# Designing a helical minibinder against an SRPBCC domain protein

The site on this SRPBCC domain-containing protein, from the Bacteroidota/Chlorobiota group, mixes methionines, prolines and aromatic rings with many acidic side chains. A binder has to cover the greasy parts while leaving the charges either paired or wet. All structures and effects on binding described here are computed predictions, not measurements.

Target sequence: MKETIKHQTVETKEREIIFTRVFNAPRKLVFETYSTCEHLINWWGPRSWPLSYCQIDFKPGGTWHYCMSGPNDGDESWGLAKFKKIDEPEKIIYQDYFSDKDGNINTEMPAFDTVITFDSVDSKTKITVISKVGSKEEVEKLVEMGMIEGFTETWDRLEEHLEDIQES

Starting binder, 83 residues: MARDDDRRDRRRRLRRLLRSFLAQVRWWSYRFEERFERLKRSDDDGDGSREELEYIRRRMRRRERALEELAEIYLRRLEERRQ

Predicted complex (target, then binder):
């Protein structure tokens, strides 16, 4: 099940969806693109759903409150992440929730336990994202709903952002 | 009597969850909707376009079923937490 550009793999396991891609940038820089709204506003979200709101306290126990906005009136997707561990420059652990514009978590919607690792590989960076959900059935349904496609476009934008900031 | 009320409440909650999922995850799949509309407008490409349109329709039907099933899973989980 692969509809991605080259150098990306997607693997599904019992309760996990695992994304891996190699980015042409040093690990310190790649890690930084996850750590500030100055970076995130330029790459987070698929192309028609860019980040339109971003507030981040990038530390263990901090939060990231964000919105992606789409092309039609009322197209908004609010999220709130709670950072559990930040091991700079190699690992971020957080729980991602759906929220409202005031930062209230929607407890009736799913939460995603996410681990991101950054590995140096020949002056490039391999990012691995592991998102864990409650069951194998949930993994299968999320994939069928388009989670892979949305994630893939977001990482395409990260590649573009990394290219942009490395150019003089 | 109580069971009938519970079933009606469950269906109402399911609809609310389904609406929330539709609203919050549209960004995952808007590409299929755009491709579908583009293919419909360019209806003069006989062979490849028809096969792709059929593929996208099947994909969209699977997505709709998956969304409903996911909402059911989460509703059951919420019901278990309230016990």

The binder meets the target with two helices. Each step makes mutations in the running best binder and is compared with it.

## Step 1: leucine in place of Ser20, arginine in place of Glu34, methionine in place of Leu70

On helix 1, Ser20 and Glu34 only graze the target. On helix 2, Leu70 lies against target Glu138, Lys141, Leu142 and Met145. The variant ranks better and becomes the running best. Met70 keeps the same partners and the other two remain peripheral, so the contacts do not explain the gain.

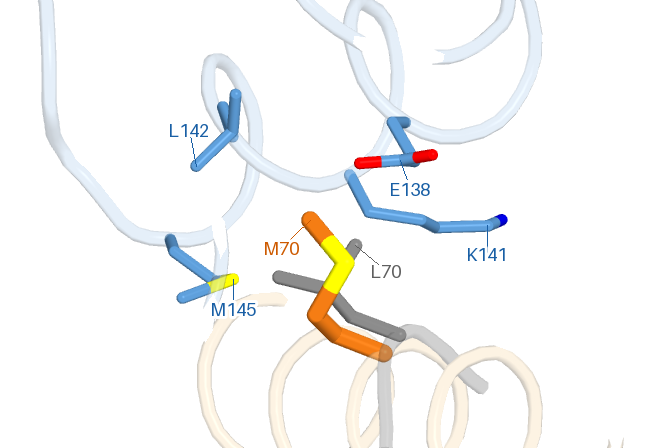
Methionine (orange) in place of Leu70 (gray), with target Glu138, Lys141, Leu142 and Met145 (blue). Throughout, dashed lines are the polar contacts of just the one model drawn; the discussion ignores those that don't recur across predictions.

## Step 2: methionine in place of Leu17, glutamine in place of Ala23, lysine in place of Arg77

Leu17 rests on target Glu108, Ala23 brushes target Glu76, and Arg77 pairs with target Glu138. These mutations are predicted to improve binding and are kept. Lys77 preserves the salt bridge, while Met17 and Gln23 touch lightly. The benefit may be indirect, since binder Phe21 now reaches target Met145 and binder Arg62 pairs with target Glu144.

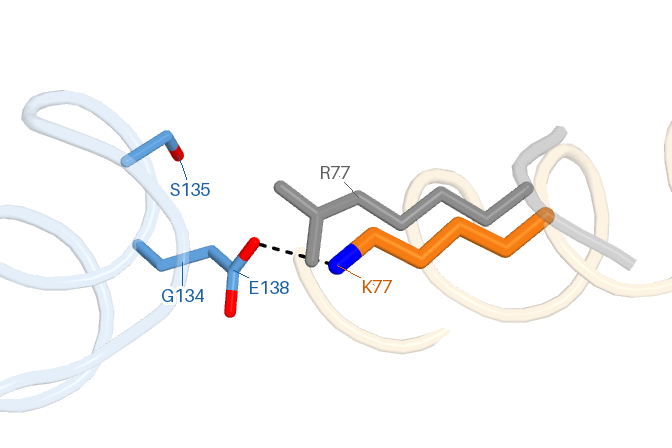
Lysine in place of Arg77, with target Gly134, Ser135 and Glu138.

## Step 3: leucine in place of Trp27, valine in place of Trp28, arginine in place of Met70

Trp27 covers target Pro46, Trp49 and Met68 and hydrogen-bonds to target Ser77. Trp28 and Met70 share target Leu142 and Met145. The variant ranks far worse and is dropped. No reliable pose emerges; shrinking both rings, putting a charge among nonpolar groups, or both could be responsible.

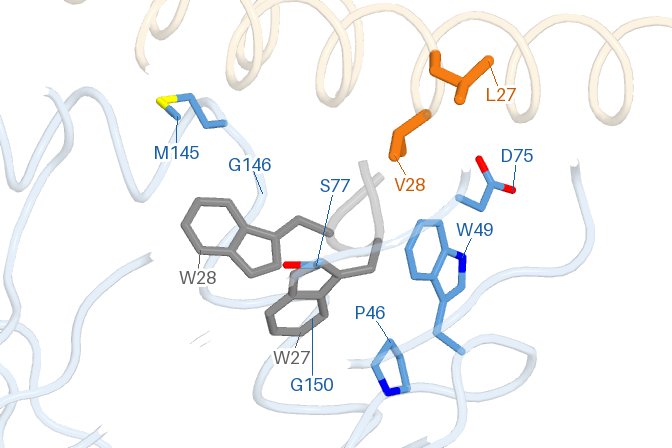
Leucine and valine in place of Trp27 and Trp28, overlaid on the earlier pose, with target Pro46, Trp49 and Met145.

## Step 4: threonine in place of Gln23, serine in place of Tyr30, aspartate in place of Phe32

Gln23 skims target Gly74 and Glu76, Tyr30 lies on target Ser48, Trp49 and Pro71, and Phe32 meets target Glu149. The prediction is about level, so the running best stays. In a shifted pose, Ser30 and Asp32 contribute little contact, but Thr23 settles against target Pro46 and Trp49, perhaps compensating.

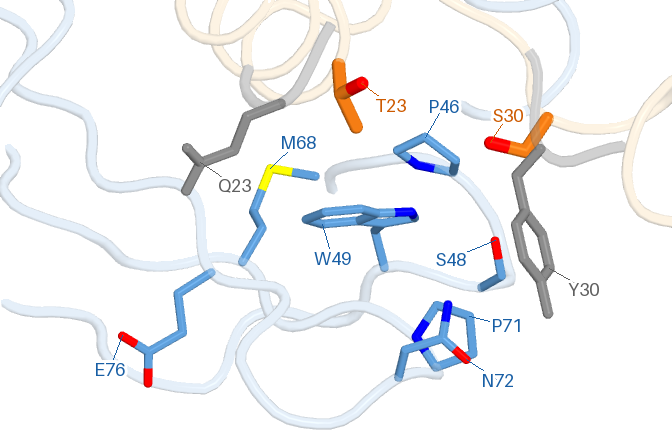
Serine in place of Tyr30 and threonine in place of Gln23, with target Pro46, Ser48 and Trp49.

## Step 5: leucine in place of Phe21, alanine in place of Leu67

Phe21 and Leu67 reach target Met145 from different helices, and Phe21 also touches target Met109 and Pro110. The pair comes out ahead in the prediction and is carried forward. Both smaller residues still contact target Met145, and binder Arg13 gains a salt bridge to target Glu108, although binder Gln24 loses hydrogen bonds. Less bulk may let the helices seat more comfortably.

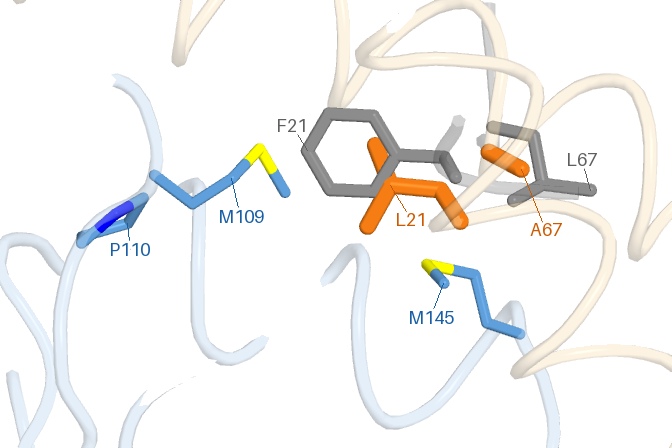
Leucine in place of Phe21 and alanine in place of Leu67, with target Met109, Pro110 and Met145.

## Step 6: aspartate in place of Arg15, tyrosine in place of Trp28, methionine in place of Tyr74

Arg15 has no lasting target partner. Trp28 spans target Leu142, Met145, Gly146, Met147 and Gly150, while Tyr74 touches target Met109, Pro110 and Glu138. The variant ranks about the same and is not adopted. Tyr28 still covers target Met145 through Met147, and Met74 keeps the old partners, which apparently suffices.

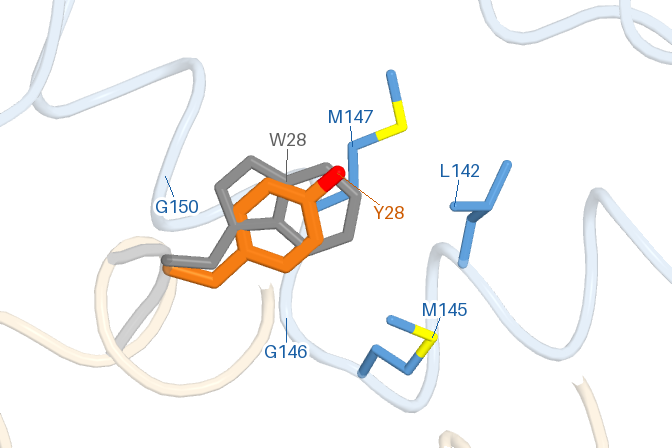
Tyrosine in place of Trp28, with target Leu142, Met145 and Gly150.

## Step 7: valine in place of Arg26, methionine in place of Arg63, valine in place of Ala67

Arg26 lies on target Trp49 and pairs with target Asp75. Arg63 pairs with target Glu149 and, like Ala67, touches target Met145. This set falls far behind in the prediction and is discarded. The pose moves and Val26 loses contact, while Met63 and Val67 stay on target Met145. Removing two salt bridges probably hurts, though crowding at position 67 could contribute.

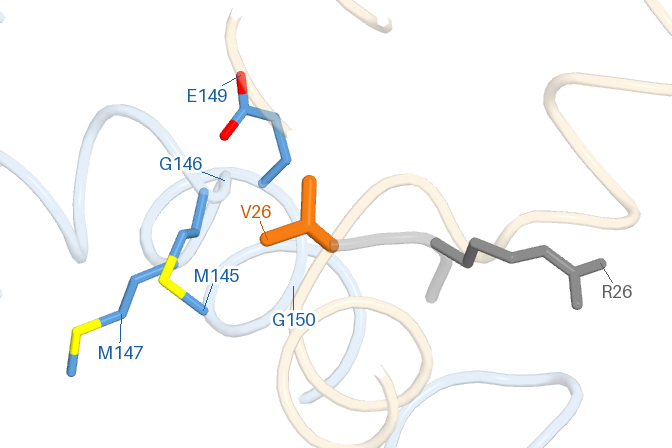
Valine in place of Arg26, the old binder overlaid on the new pose, with target Met145, Gly146 and Glu149.

## Step 8: threonine in place of Gln23, tyrosine in place of Trp28, methionine in place of Tyr74

In the running best, Gln23 hydrogen-bonds to the backbone of target Glu76, Trp28 covers the target helix around Met145, and Tyr74 meets target Met109, Pro110 and Glu138. Predicted binding is essentially unchanged, and nothing is kept. Thr23 trades the hydrogen bond for contact with target Trp49, possibly an even exchange. Tyr28 and Met74 sit as in step 6.

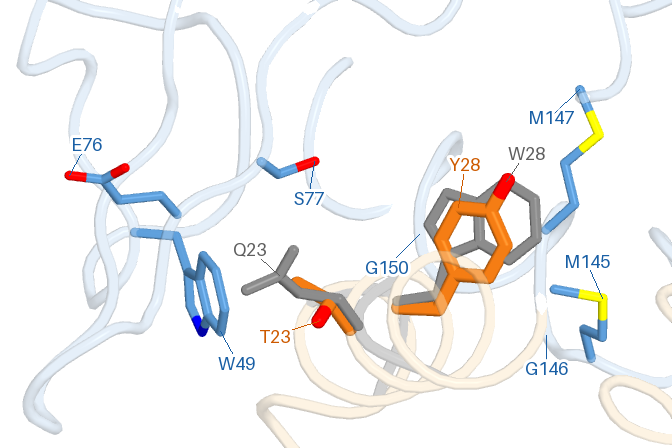
Tyrosine in place of Trp28 and threonine in place of Gln23, with target Trp49, Glu76 and Met145.

## Step 9: lysine in place of Arg13, methionine in place of Ser29, histidine in place of Lys77

Arg13 and Lys77 form salt bridges with target Glu108 and Glu138 respectively; Ser29 makes no consistent contact. The mutations are predicted to impair binding and are set aside. Lys13 hardly reaches its partner, His77 offers a hydrogen bond instead of a salt bridge, and Met29 stays uninvolved. Weaker charge pairing is the likely cost.

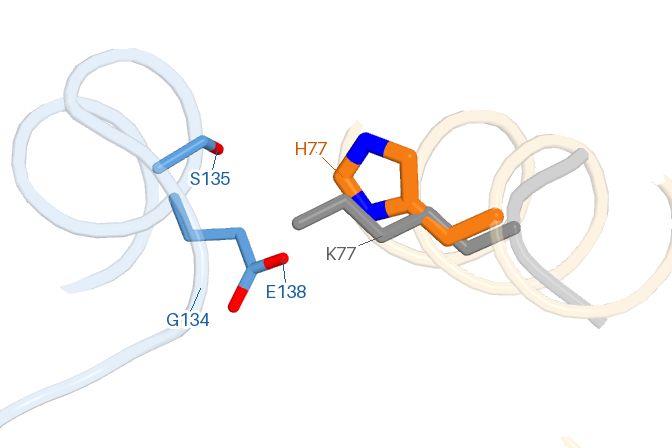
Histidine in place of Lys77, with target Gly134, Ser135 and Glu138.

## Step 10: methionine in place of Leu21, leucine in place of Glu69, alanine in place of Ile73

Leu21 touches target Met109 and Met145, Glu69 pairs with target Lys141, and Ile73 leans on target Glu137 and Glu138. Ranking far worse, the variant is dropped. It cannot be placed with confidence, so losing helix 2's charge pair and packing is only a plausible explanation.

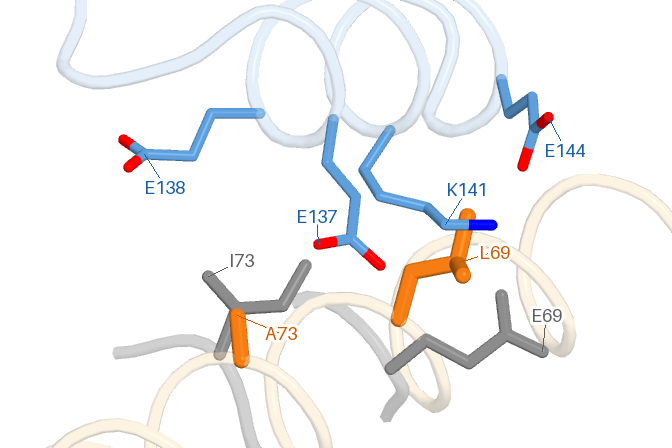
Leucine in place of Glu69 and alanine in place of Ile73, overlaid on the earlier pose, with target Glu137, Glu138 and Lys141.

## Step 11: methionine in place of Gln23, lysine in place of Glu69, leucine in place of Lys77

The old residues make polar links to target Glu76, Lys141 and Glu138 respectively. The variant comes out far behind in the prediction, and the running best stands. Its pose is uncertain. Lys69 might repel target Lys141, and neither Met23 nor Leu77 can reproduce its predecessor's polar interaction.

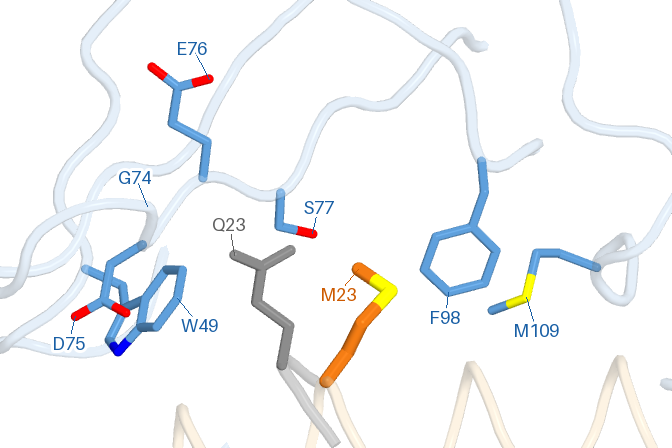
Methionine in place of Gln23, with target Trp49, Asp75 and Glu76.

## Step 12: glutamine in place of Arg16, phenylalanine in place of Leu21, tryptophan in place of Tyr74

Arg16 pairs with target Glu108, while Leu21 and Tyr74 share target Met109. The combination ranks worse and is not kept. Gln16 loses contact, although Phe21 adds target Pro110 and Trp74 hydrogen-bonds to the backbone of target Glu108. The lost charge or the added bulk may outweigh those gains.

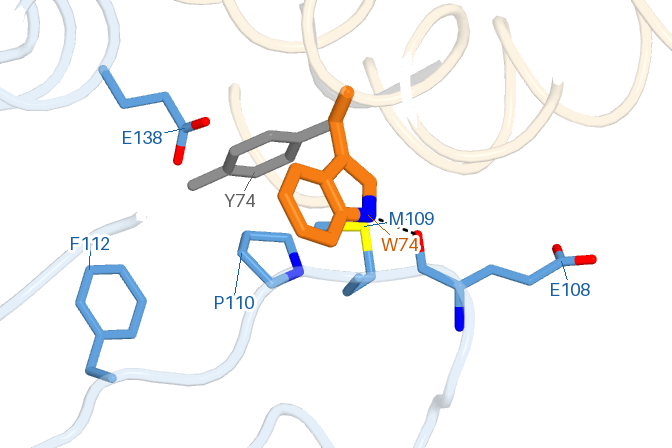
Tryptophan in place of Tyr74, with target Glu108, Met109 and Pro110.

## Step 13: isoleucine in place of Arg26, lysine in place of both Arg63 and Arg81

Arg26 and Arg63 pair with target Asp75 and Glu149, and Arg81 grazes target Thr107. Predicted to impair binding, these mutations are left out. Lys63 keeps its salt bridge and Lys81 has no steady partner. Ile26 still touches target Trp49 but cannot pair with the aspartate, which, with step 7, suggests that charge matters here.

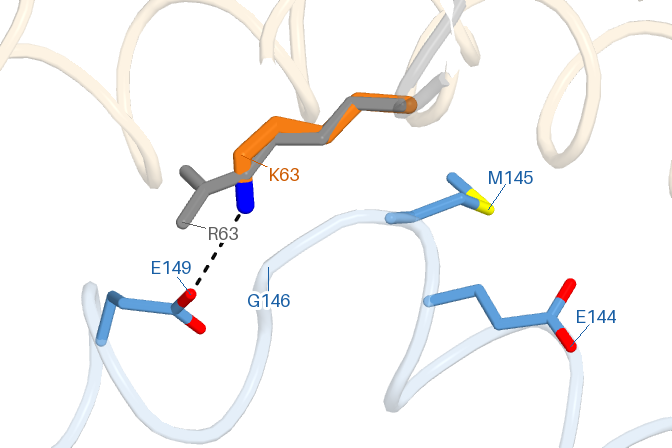
Lysine in place of Arg63, with target Met145, Gly146 and Glu149.

## Step 14: valine in place of Trp27, tyrosine in place of Trp28

Trp27 contacts target Pro46, Trp49, Met68 and Ser77, and Trp28 lies over target Met145 and its neighbors. The ranking hardly moves, and both tryptophans stay. Val27 retains target Pro46 and Trp49, and Tyr28 packs as before. The large loss in step 3 therefore probably involves more than removing the ring at position 27.

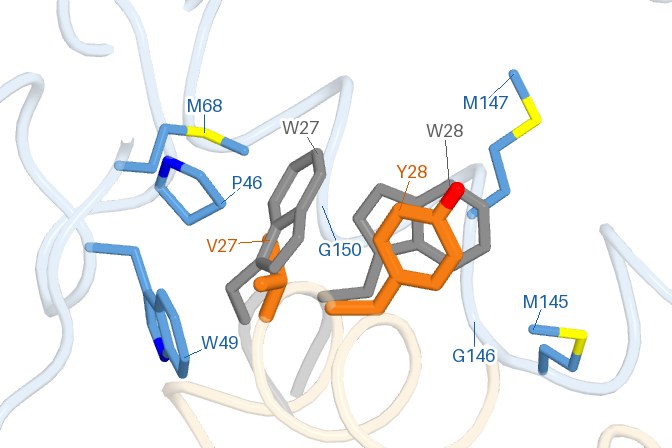
Valine and tyrosine in place of Trp27 and Trp28, with target Pro46, Trp49 and Met145.

## Step 15: phenylalanine in place of Trp27, leucine in place of Tyr74

Trp27 supplements its packing with a hydrogen bond to target Ser77; Tyr74 meets target Met109, Pro110 and Glu138. The variant roughly ties with the running best, which is retained. Phe27 gives up the hydrogen bond and Leu74 the glutamate contact. Both keep their nonpolar partners, which seem to matter more.

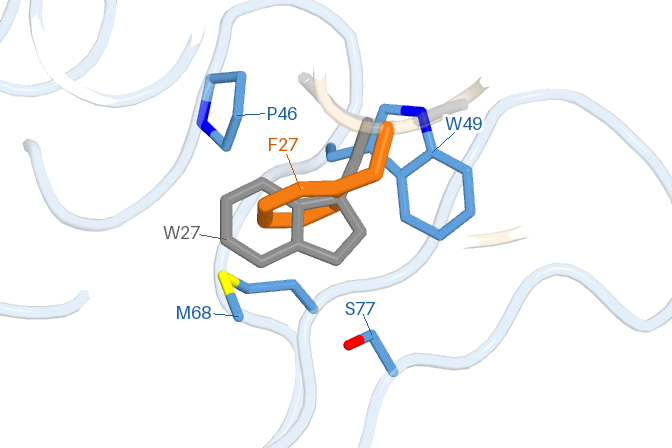
Phenylalanine in place of Trp27, with target Pro46, Trp49, Met68 and Ser77.

## Step 16: isoleucine in place of Arg16, histidine in place of Gln23

Arg16 pairs with target Glu108, and Gln23 bonds to the backbone of target Glu76. This variant ranks far worse and is discarded. Ile16 loses contact and His23 only skims the surface. The missing polar links may contribute, but each disappears without evident cost in step 6 or 8, so the size of the drop is unexplained.

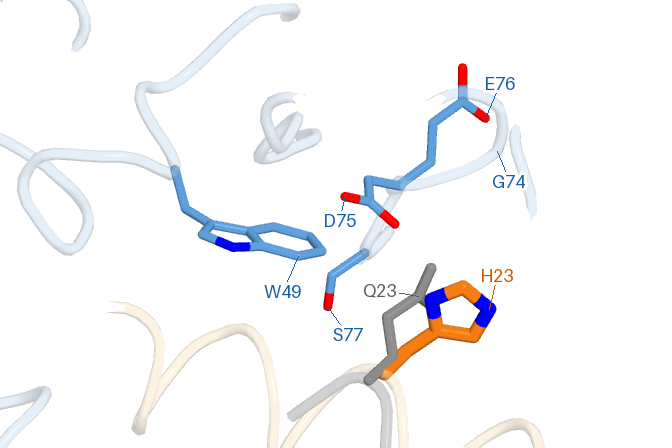
Histidine in place of Gln23, with target Trp49, Gly74, Asp75 and Glu76.

## The final design

The overall best is the step 5 design, which carries the mutations of steps 1, 2 and 5. It ranks far better than the start, and its interface is predicted with confidence.

Final sequence: MARDDDRRDRRRRLRRMLRLLLQQVRWWSYRFERRFERLKRSDDDGDGSREELEYIRRRMRRRERAAEEMAEIYLRKLEERRQ

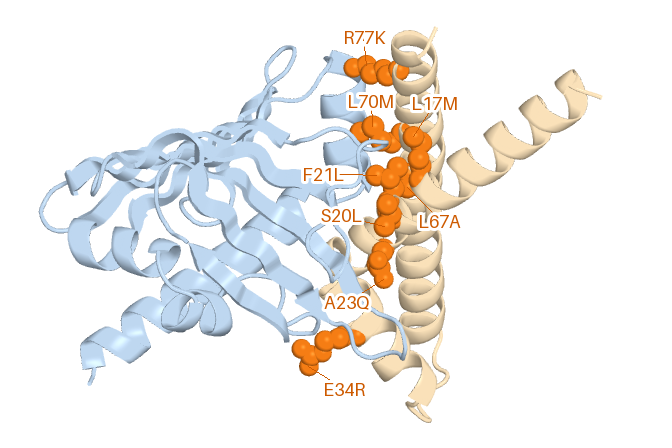
The final complex, with the target pale blue, the binder pale orange and side chains that differ from the start as orange spheres.

## What this target wants from a binder

The predictions favor a nonpolar center. Binder Leu21, Val25, Trp28, Ala67 and Met70 surround target Met145, Leu20 and Tyr74 cover target Met109, and Trp27 lies on target Pro46 and Trp49. Modest side chains are favored at positions 21 and 67. Valine or phenylalanine at 27, tyrosine at 28, and methionine or leucine at 74 appear tolerated.

Around that center, they favor complementary charges: binder Arg13 and Arg16 for target Glu108, Arg26 for target Asp75, Arg63 for target Glu149, Lys77 for target Glu138, and Glu69 for target Lys141. Glutamine or threonine suits binder position 23.

They disfavor sets of mutations that neutralize or reverse these charges, and the combination of small aliphatic residues at 27 and 28 with arginine at 70. Because every step changes several residues, each single-position preference remains an inference.